Designing a minibinder against a Novosphingobium twin-arginine signal protein

The target is a Novosphingobium protein annotated as a twin-arginine translocation pathway signal, and the sequence used may be just one domain of it. The binder is a 65-residue miniprotein. All structures here are generated by a model, and the effects on binding are predicted from those interfaces, not measured.

Target sequence: MKGPVISRRKAMAGMAGAGGALGASFGPVLAQDSLAGGRTPTLLLIDARQTDPATLAMVEQLYPAQRYEVLGQEPVRAWRDGLEAAVRKAGATHVIGRWDTVYVLSMLGREASLRMSIRQLGHSTFCLTLSTKA

Starting binder: QEEFMKLSVEQLKEVIKNLVDYYAKYSDKAGAYLREILKKAEVSKDKDVIEELVKKVIKFILKNA

Predicted structure:
Amino acid sequence: MKGPVISRRKAMAGMAGAGGALGASFGPVLAQDSLAGGRTPTLLLIDARQTDPATLAMVEQLYPAQRYEVLGQEPVRAWRDGLEAAVRKAGATHVIGRWDTVYVLSMLGREASLRMSIRQLGHSTFCLTLSTKA
Amino acid sequence: QEEFMKLSVEQLKEVIKNLVDYYAKYSDKAGAYLREILKKAEVSKDKDVIEELVKKVIKFILKNA
Repeated sequence: MKGPVISRRKAMAGMAGAGGALGASFGPVLAQDSLAGGRTPTLLLIDARQTDPATLAMVEQLYPAQRYEVLGQEPVRAWRDGLEAAVRKAGATHVIGRWDTVYVLSMLGREASLRMSIRQLGHSTFCLTLSTKA
Repeated sequence: QEEFMKLSVEQLKEVIKNLVDYYAKYSDKAGAYLREILKKAEVSKDKDVIEELVKKVIKFILKNA
């Protein structure tokens, strides 16, 4: 039973391979062409307050079949507890969040000498990009 | 290039309030200090002063979380 559960997650990743054929042929190429900066992020974070169906549908359109992590309401603690290291390791991170979290993370990114950009996606929804390239 | 957001005085005050409100849930002692910072921010109309207070709150949380 343990193997089938893990195999189902691997089959879901393999289904993502089938859906990833859709996403790979569509999403990565189109998302890079559609997004300023030209790259699909290695790490995608979504503000816990931005997980409503409409926002998630928009995120799915921008980042087809891409896995994401949910960023809680303590971005500063998260940054201290490993998020900065994960952002540096990822090389390219996108954060979908509300203006306040995006602002705080942009200040942290500036102190960490990361390259950043901010784009508004909706009335209360922003995309912060963080990368290690200057 | 847009490396930061341009926020209003009211938005900067809301940033501090949200950080203070959230962090105070985990530390009564830290909450008292942070609420004094929020009080200073609430009486200010100078964006630079308020942004420095945001930095103080962030640094305090990083050190004392």

The target's site is largely helical. It presents the aromatic W99 and Y103, the aliphatic V76, M107 and L108, and the charged E74, R77, R80, R98, D100 and R110, with I118 and F126 on neighboring strands. The binder meets it with an N-terminal strand and its first and third helices.

Each variant is compared with the parent, the best design up to that point. Changed residues always belong to the binder, and the partners they touch belong to the target.

We begin with F4->M, E51->D, I58->L and N64->R. F4 rests against R110 and I58 against V76 and M107, while E51 and N64 sit at the margin. Should these changes be made, recognition of the target is expected to deteriorate. M4 reaches more of the target, including M107 and M116, but L58 loses V76. That loss may matter, though simultaneous changes cannot be separated.

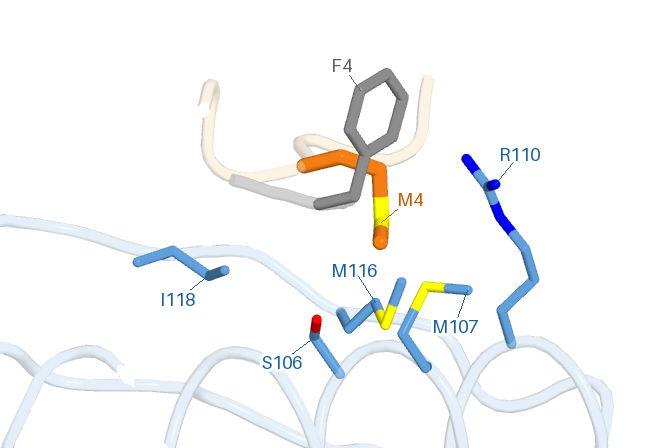
F4->M beside target M107, R110 and M116, with the old side chain gray, the new one orange and target residues blue. Here and below, any dashes link polar atoms that lie close in one sampled model; the text counts only contacts that most of the models share.

The next variant combines Q1->L, E3->L, E51->L and I61->M. Of the old residues, only I61 has a firm contact, with V76. For this binder, the set is predicted to hinder binding. L1 finds R110 and M61 keeps V76, but L3 and L51 engage little or nothing, so they probably add hydrophobic surface without burying it.

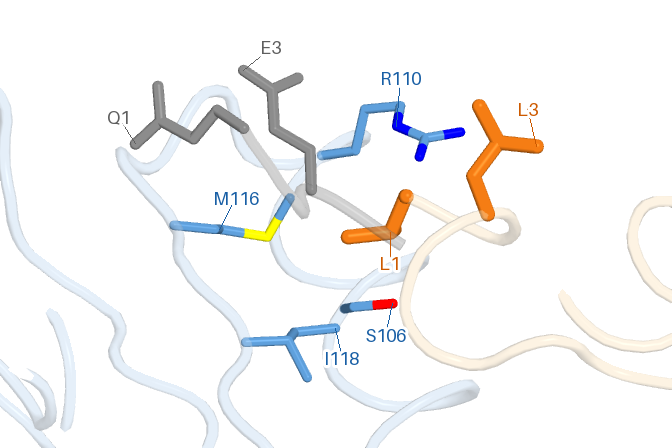
Q1->L and E3->L with target R110, M116 and I118, the old binder overlaid on the new pose.

L62->D alters a third-helix leucine lying against V76 and R80. Modeling suggests that the binder loses affinity. D62 only grazes those residues, and the binder repositions. An acid near arginine may look attractive, but no salt bridge forms there; this spot seems to need nonpolar bulk against the valine and the arginine's aliphatic stem.

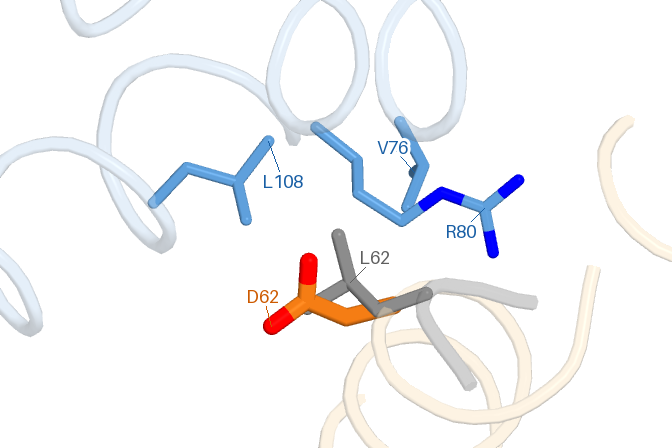
L62->D with target V76, R80 and L108.

A65->P changes the C-terminal residue, which leans on R80. The variant shows much better predicted binding and becomes the parent. Proline itself hardly meets R80, but the backbone of binder I61 now hydrogen bonds to it. Proline restricts backbone rotation and may settle the end of the helix. Binder E14 also gains a salt bridge to R98, and Y22 a hydrogen bond to Q73, but both appeared with L62->D too and are weaker explanations.

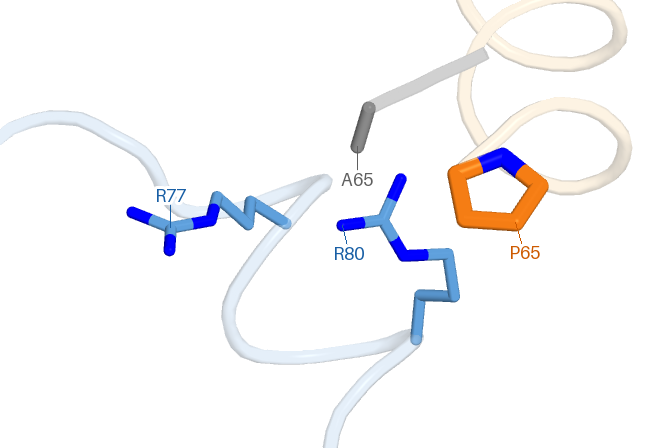
A65->P with target R77 and R80.

E3->N replaces a strand residue with no lasting target contact. The prediction places it level with the parent, which is kept. N3 is equally unengaged, presumably why removing the charge matters little.

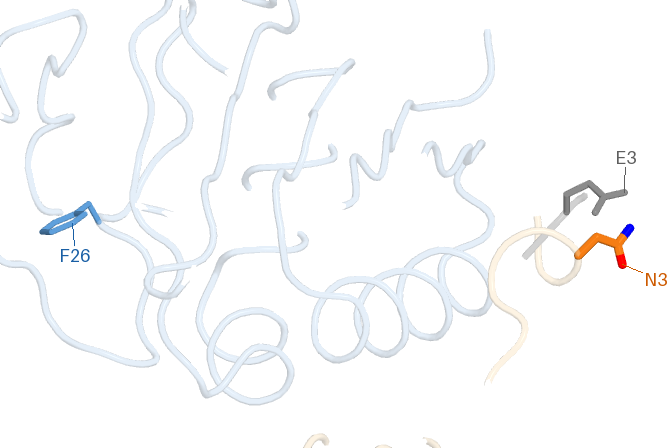
E3->N with target F26.

Now consider L7->Y, E14->D, E51->G and P65->E. L7 lies against W99 and Y103, E14 pairs with R98, E51 hydrogen bonds to Y103, and P65 skims R80. Taken together, the changes appear strongly to disfavor binding in the model. Y7 keeps both aromatic partners, but D14 and G51 disengage. E65 forms a salt bridge with R80 while binder I61 loses its backbone bond there. Losing proline's restraint, and placing flexible glycine in a helix, are plausible costs.

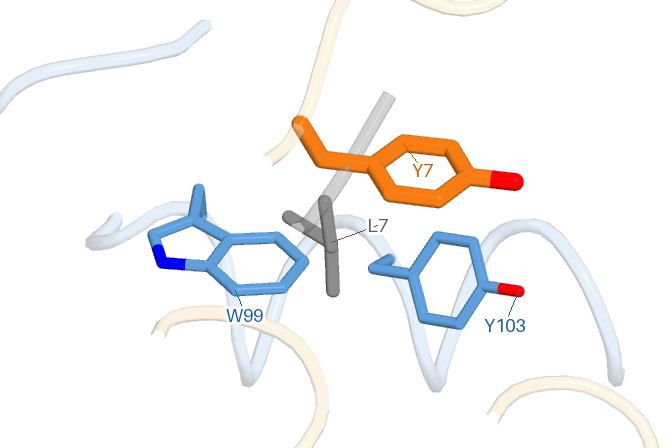
L7->Y with target W99 and Y103.

I61->V shortens a residue that touches V76 and bonds to R80 through its backbone. With this change, recognition of the target is expected to deteriorate. V61 keeps both interactions, so the list of partners offers no explanation. Isoleucine's extra carbon may simply fit more snugly against V76.

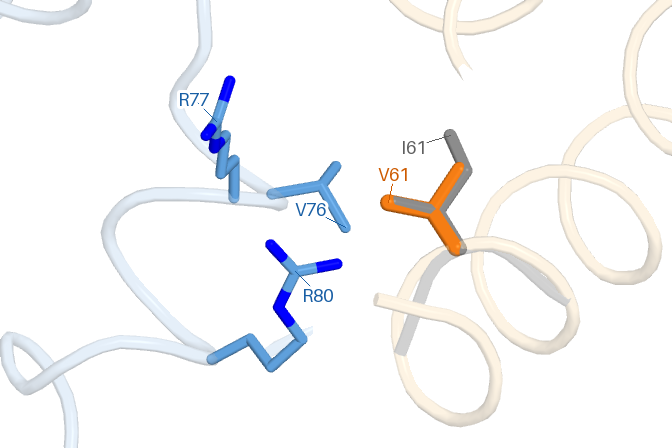
I61->V with target V76, R77 and R80.

Next come F4->D, Y23->D, E51->Y and I61->W. F4 contacts R110 and I118, Y23 brushes R80, E51 bonds to Y103, and I61 sits against V76. For this binder, the combination is predicted to hinder binding severely. D4 and D23 form salt bridges with R110 and R77, Y51 moves to M107, and W61 keeps V76, while binder E14 loses R98. Exposed ion pairs compete with water and may not offset the other changes, such as a bulky indole at position 61.

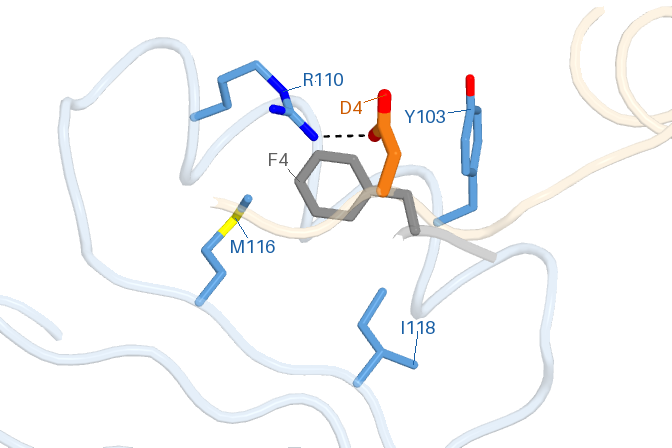
F4->D with target Y103, R110, M116 and I118.

Another variant carries F4->K, Q11->R, Y26->K and K55->I. Besides F4's contacts with R110 and I118, Q11 touches W99, Y26 bonds to E74 and lies along R77, and K55 touches M107. Modeling suggests a large loss of affinity. R11 and I55 keep their partners, but K4 disengages and K26 retains only a faint contact with R77. Both lysines replace rings that lay against arginines, where positive charge is probably unwelcome.

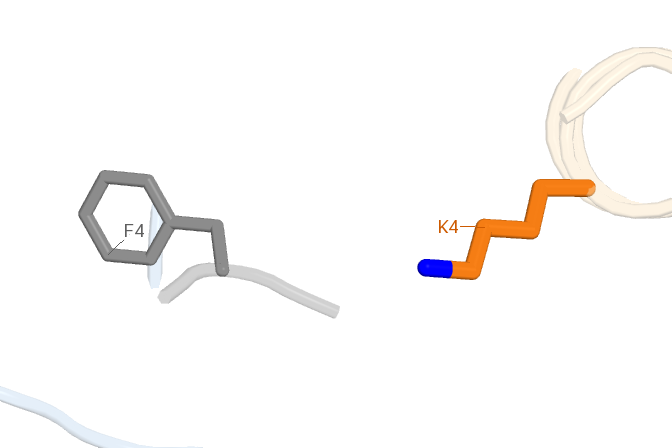
F4->K, with the old binder overlaid on the new pose and no target residue near enough to draw.

We turn to L19->M, K55->M, K59->L and L62->F. L19 touches V104, K55 touches M107, K59 has no stable partner, and L62 nestles among V76, R80 and L108. This variant shows far poorer predicted binding. M19 loosens from V104, M55 keeps M107, and L59 remains unengaged. F62 trades L108 for W79, and binder I58 loses M107 and L108, suggesting that the ring disturbs the third helix's seating.

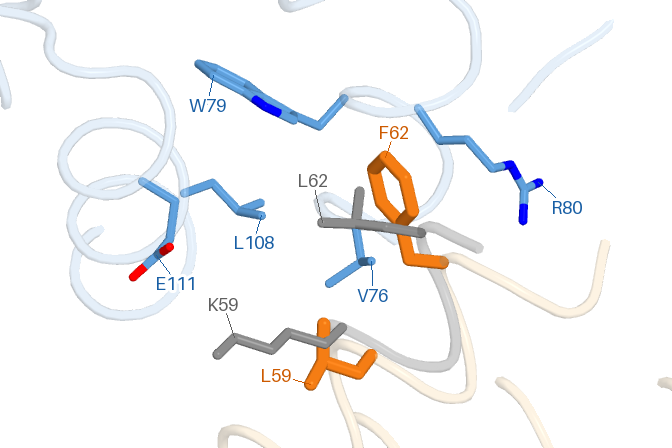
L62->F and K59->L with target V76, W79, R80 and L108.

F4->E, M5->L, V15->I and Y22->N alter the strand and first helix. F4 meets R110 and I118; M5 lies among W99, V102, Y103, I118 and F126; V15 touches W99, D100 and Y103; and Y22 contacts Q73 and E74. The prediction places this variant above the parent, and all four changes carry forward. The binder settles differently, with E4 only weakly engaged, L5 keeping methionine's partners except V102, I15 keeping valine's, and N22 touching E74. Leucine and isoleucine may fit the aromatic patch better, but no single change can be credited.

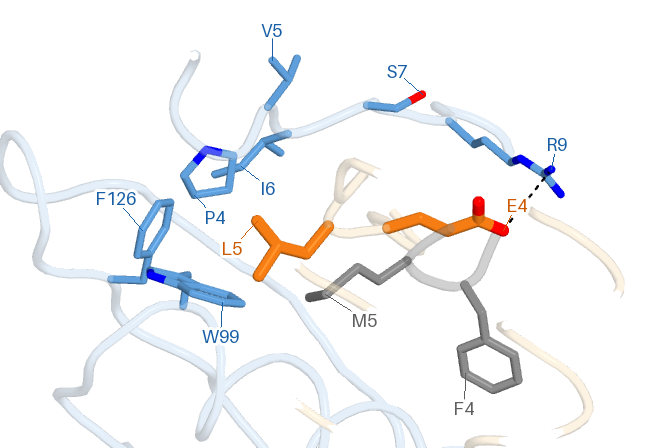
M5->L and F4->E with target residues including I6, R9, W99 and F126.

From this parent come Q1->Y, E2->R, L7->I and K55->P. Q1 grazes M116, E2 forms a salt bridge with R110, L7 touches W99 and Y103, and K55 touches M107. Together, the changes appear to disfavor modeled binding. I7 and P55 keep their partners, but R2 puts positive charge beside R110, the binder moves, and its I61 loses the backbone bond to R80. Repulsion and a proline within a helix are both likely costs.

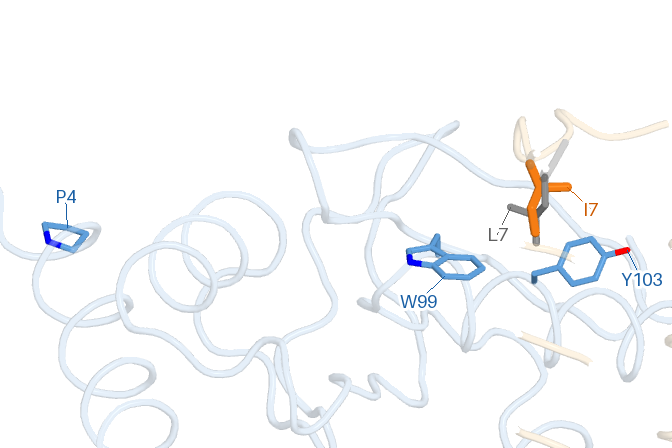
L7->I with target P4, W99 and Y103.

Take next L5->F, I15->V, E51->F and L62->F. L5 and I15 share W99 and Y103, E51 skims Y103, and L62 contacts V76, R80 and L108. Should these changes be made, recognition is expected to deteriorate sharply. F5 adds V102 and F51 reaches M107, but V15 loses D100, and F62 keeps only R80. Phenylalanine at 62 again gives up L108, hinting at a poor fit.

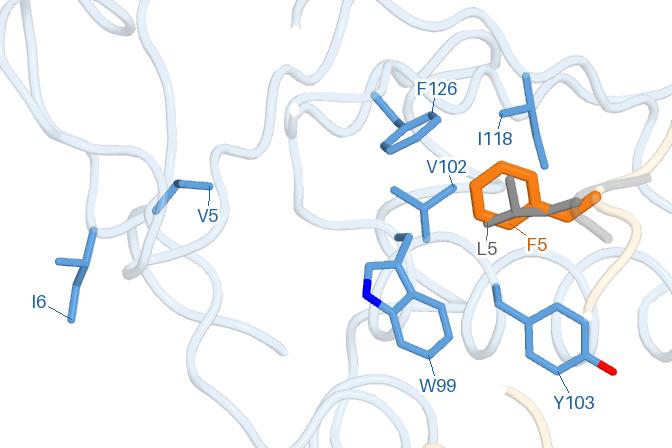
L5->F with target W99, V102, Y103, I118 and F126.

E14->A removes a side chain that pairs with R98 and touches W99, while lying near the acidic D100. For this binder, the change is predicted to be about neutral, and the parent stays. A14 only brushes W99, and binder E4 gains a salt bridge to R110. Attraction to R98 and repulsion from D100 may have roughly canceled.

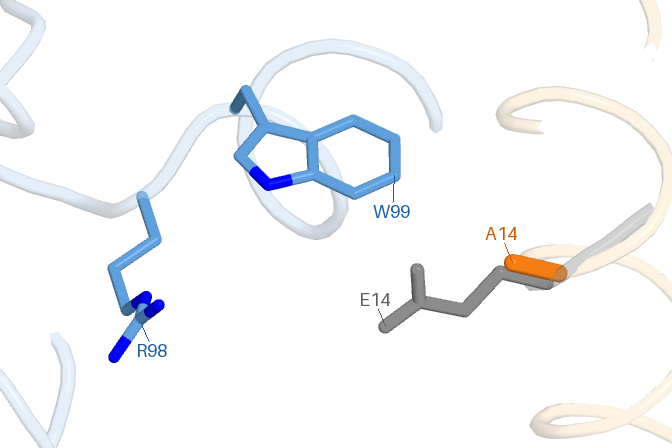
E14->A with target R98 and W99.

Q11->F, L62->I, N64->E and P65->Y are tried together. Q11 touches W99, L62 contacts V76, R80 and L108, N64 bonds to R80 through its backbone, and P65 lies at that arginine's edge. Modeling suggests a large loss of affinity. No reliable bound arrangement emerges, so new contacts cannot be read. Replacing both L62 and P65 is a reasonable suspicion, given their earlier single changes.

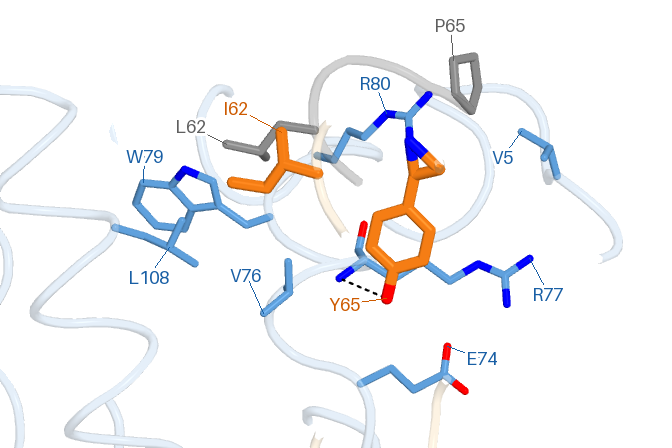
L62->I and P65->Y with target V76, R77, R80 and L108.

Then come E3->A, K6->A, L7->Q and I15->M. E3 now hydrogen bonds to the backbone of I118, K6 has no regular partner, and L7 and I15 both touch W99 and Y103. The variant shows much poorer predicted binding. A3 loses the hydrogen bond, A6 stays unengaged, and the binder shifts. Q7 and M15 retain their partners, but a polar amide and a flexible methionine may cover the aromatic patch less well.

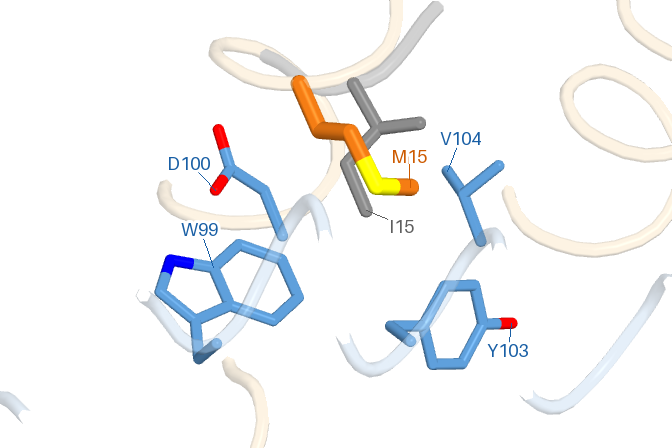
I15->M with target W99, D100, Y103 and V104.

E14->Q exchanges the acid near R98, W99 and D100 for an amide. The prediction puts it level with the parent, which is retained. Q14 forms no salt bridge and touches W99 only lightly. As with alanine, the charge seems dispensable.

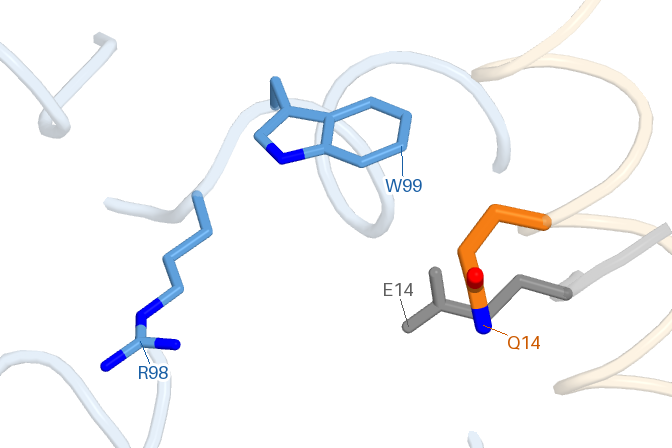
E14->Q with target R98 and W99.

E3->N is tested again, now with E3 bonded to the backbone of I118. Taken on its own, it appears neutral in the model and is not adopted. N3 keeps the hydrogen bond, which suggests that this interaction needs no charge.

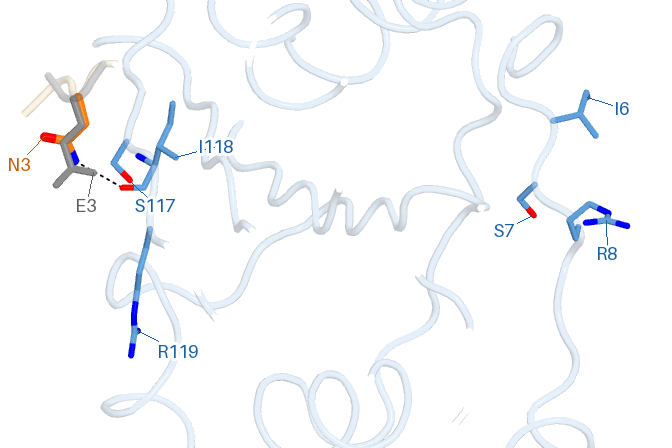
E3->N with target S117, I118 and R119.

E51->K reverses the charge of a residue at the fringe of Y103. With this change, recognition is expected to continue essentially unaltered, and the parent stands. K51 is just as peripheral, which probably explains the tolerance.

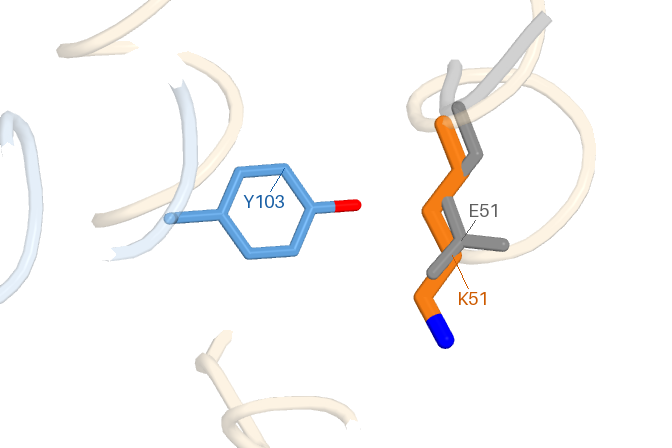
E51->K with target Y103.

The best design overall carries A65->P, F4->E, M5->L, V15->I and Y22->N. It is predicted to bind far better than the start, with a confidently modeled interface.

Final binder: QEEELKLSVEQLKEIIKNLVDNYAKYSDKAGAYLREILKKAEVSKDKDVIEELVKKVIKFILKNP

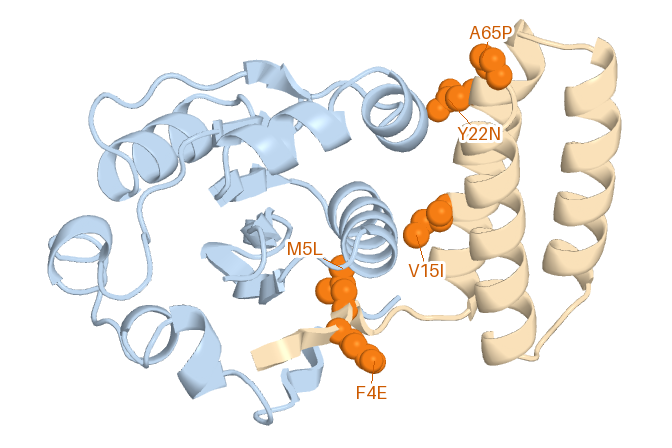
The final complex, with the target pale blue, the binder pale orange and side chains that differ from the start as orange spheres.

The predictions favor aliphatic side chains on two patches. Binder L5, L7, L12 and I15 cover the region around target W99 and Y103, while binder V54, I58, I61 and L62 cover target V76, M107 and L108. Single changes support isoleucine at 61, leucine at 62 and, most strongly, proline at 65, which may position the backbone to hydrogen bond with target R80. The preferences on the aromatic patch rest on combined changes and are less certain.

Around the rim, binder E2 pairs with target R110, binder K25 and Y26 engage target E74, and binder position 3 bonds to the target's I118 backbone with either an acid or an amide. Binder positions 14 and 51 tolerate changes of charge. The predictions argue against shrinking 61 or placing an acid at 62. More tentatively, they disfavor large rings at those positions, positive charge beside the target's arginines, proline or glycine within the third helix, and giving up close nonpolar contact for an exposed salt bridge.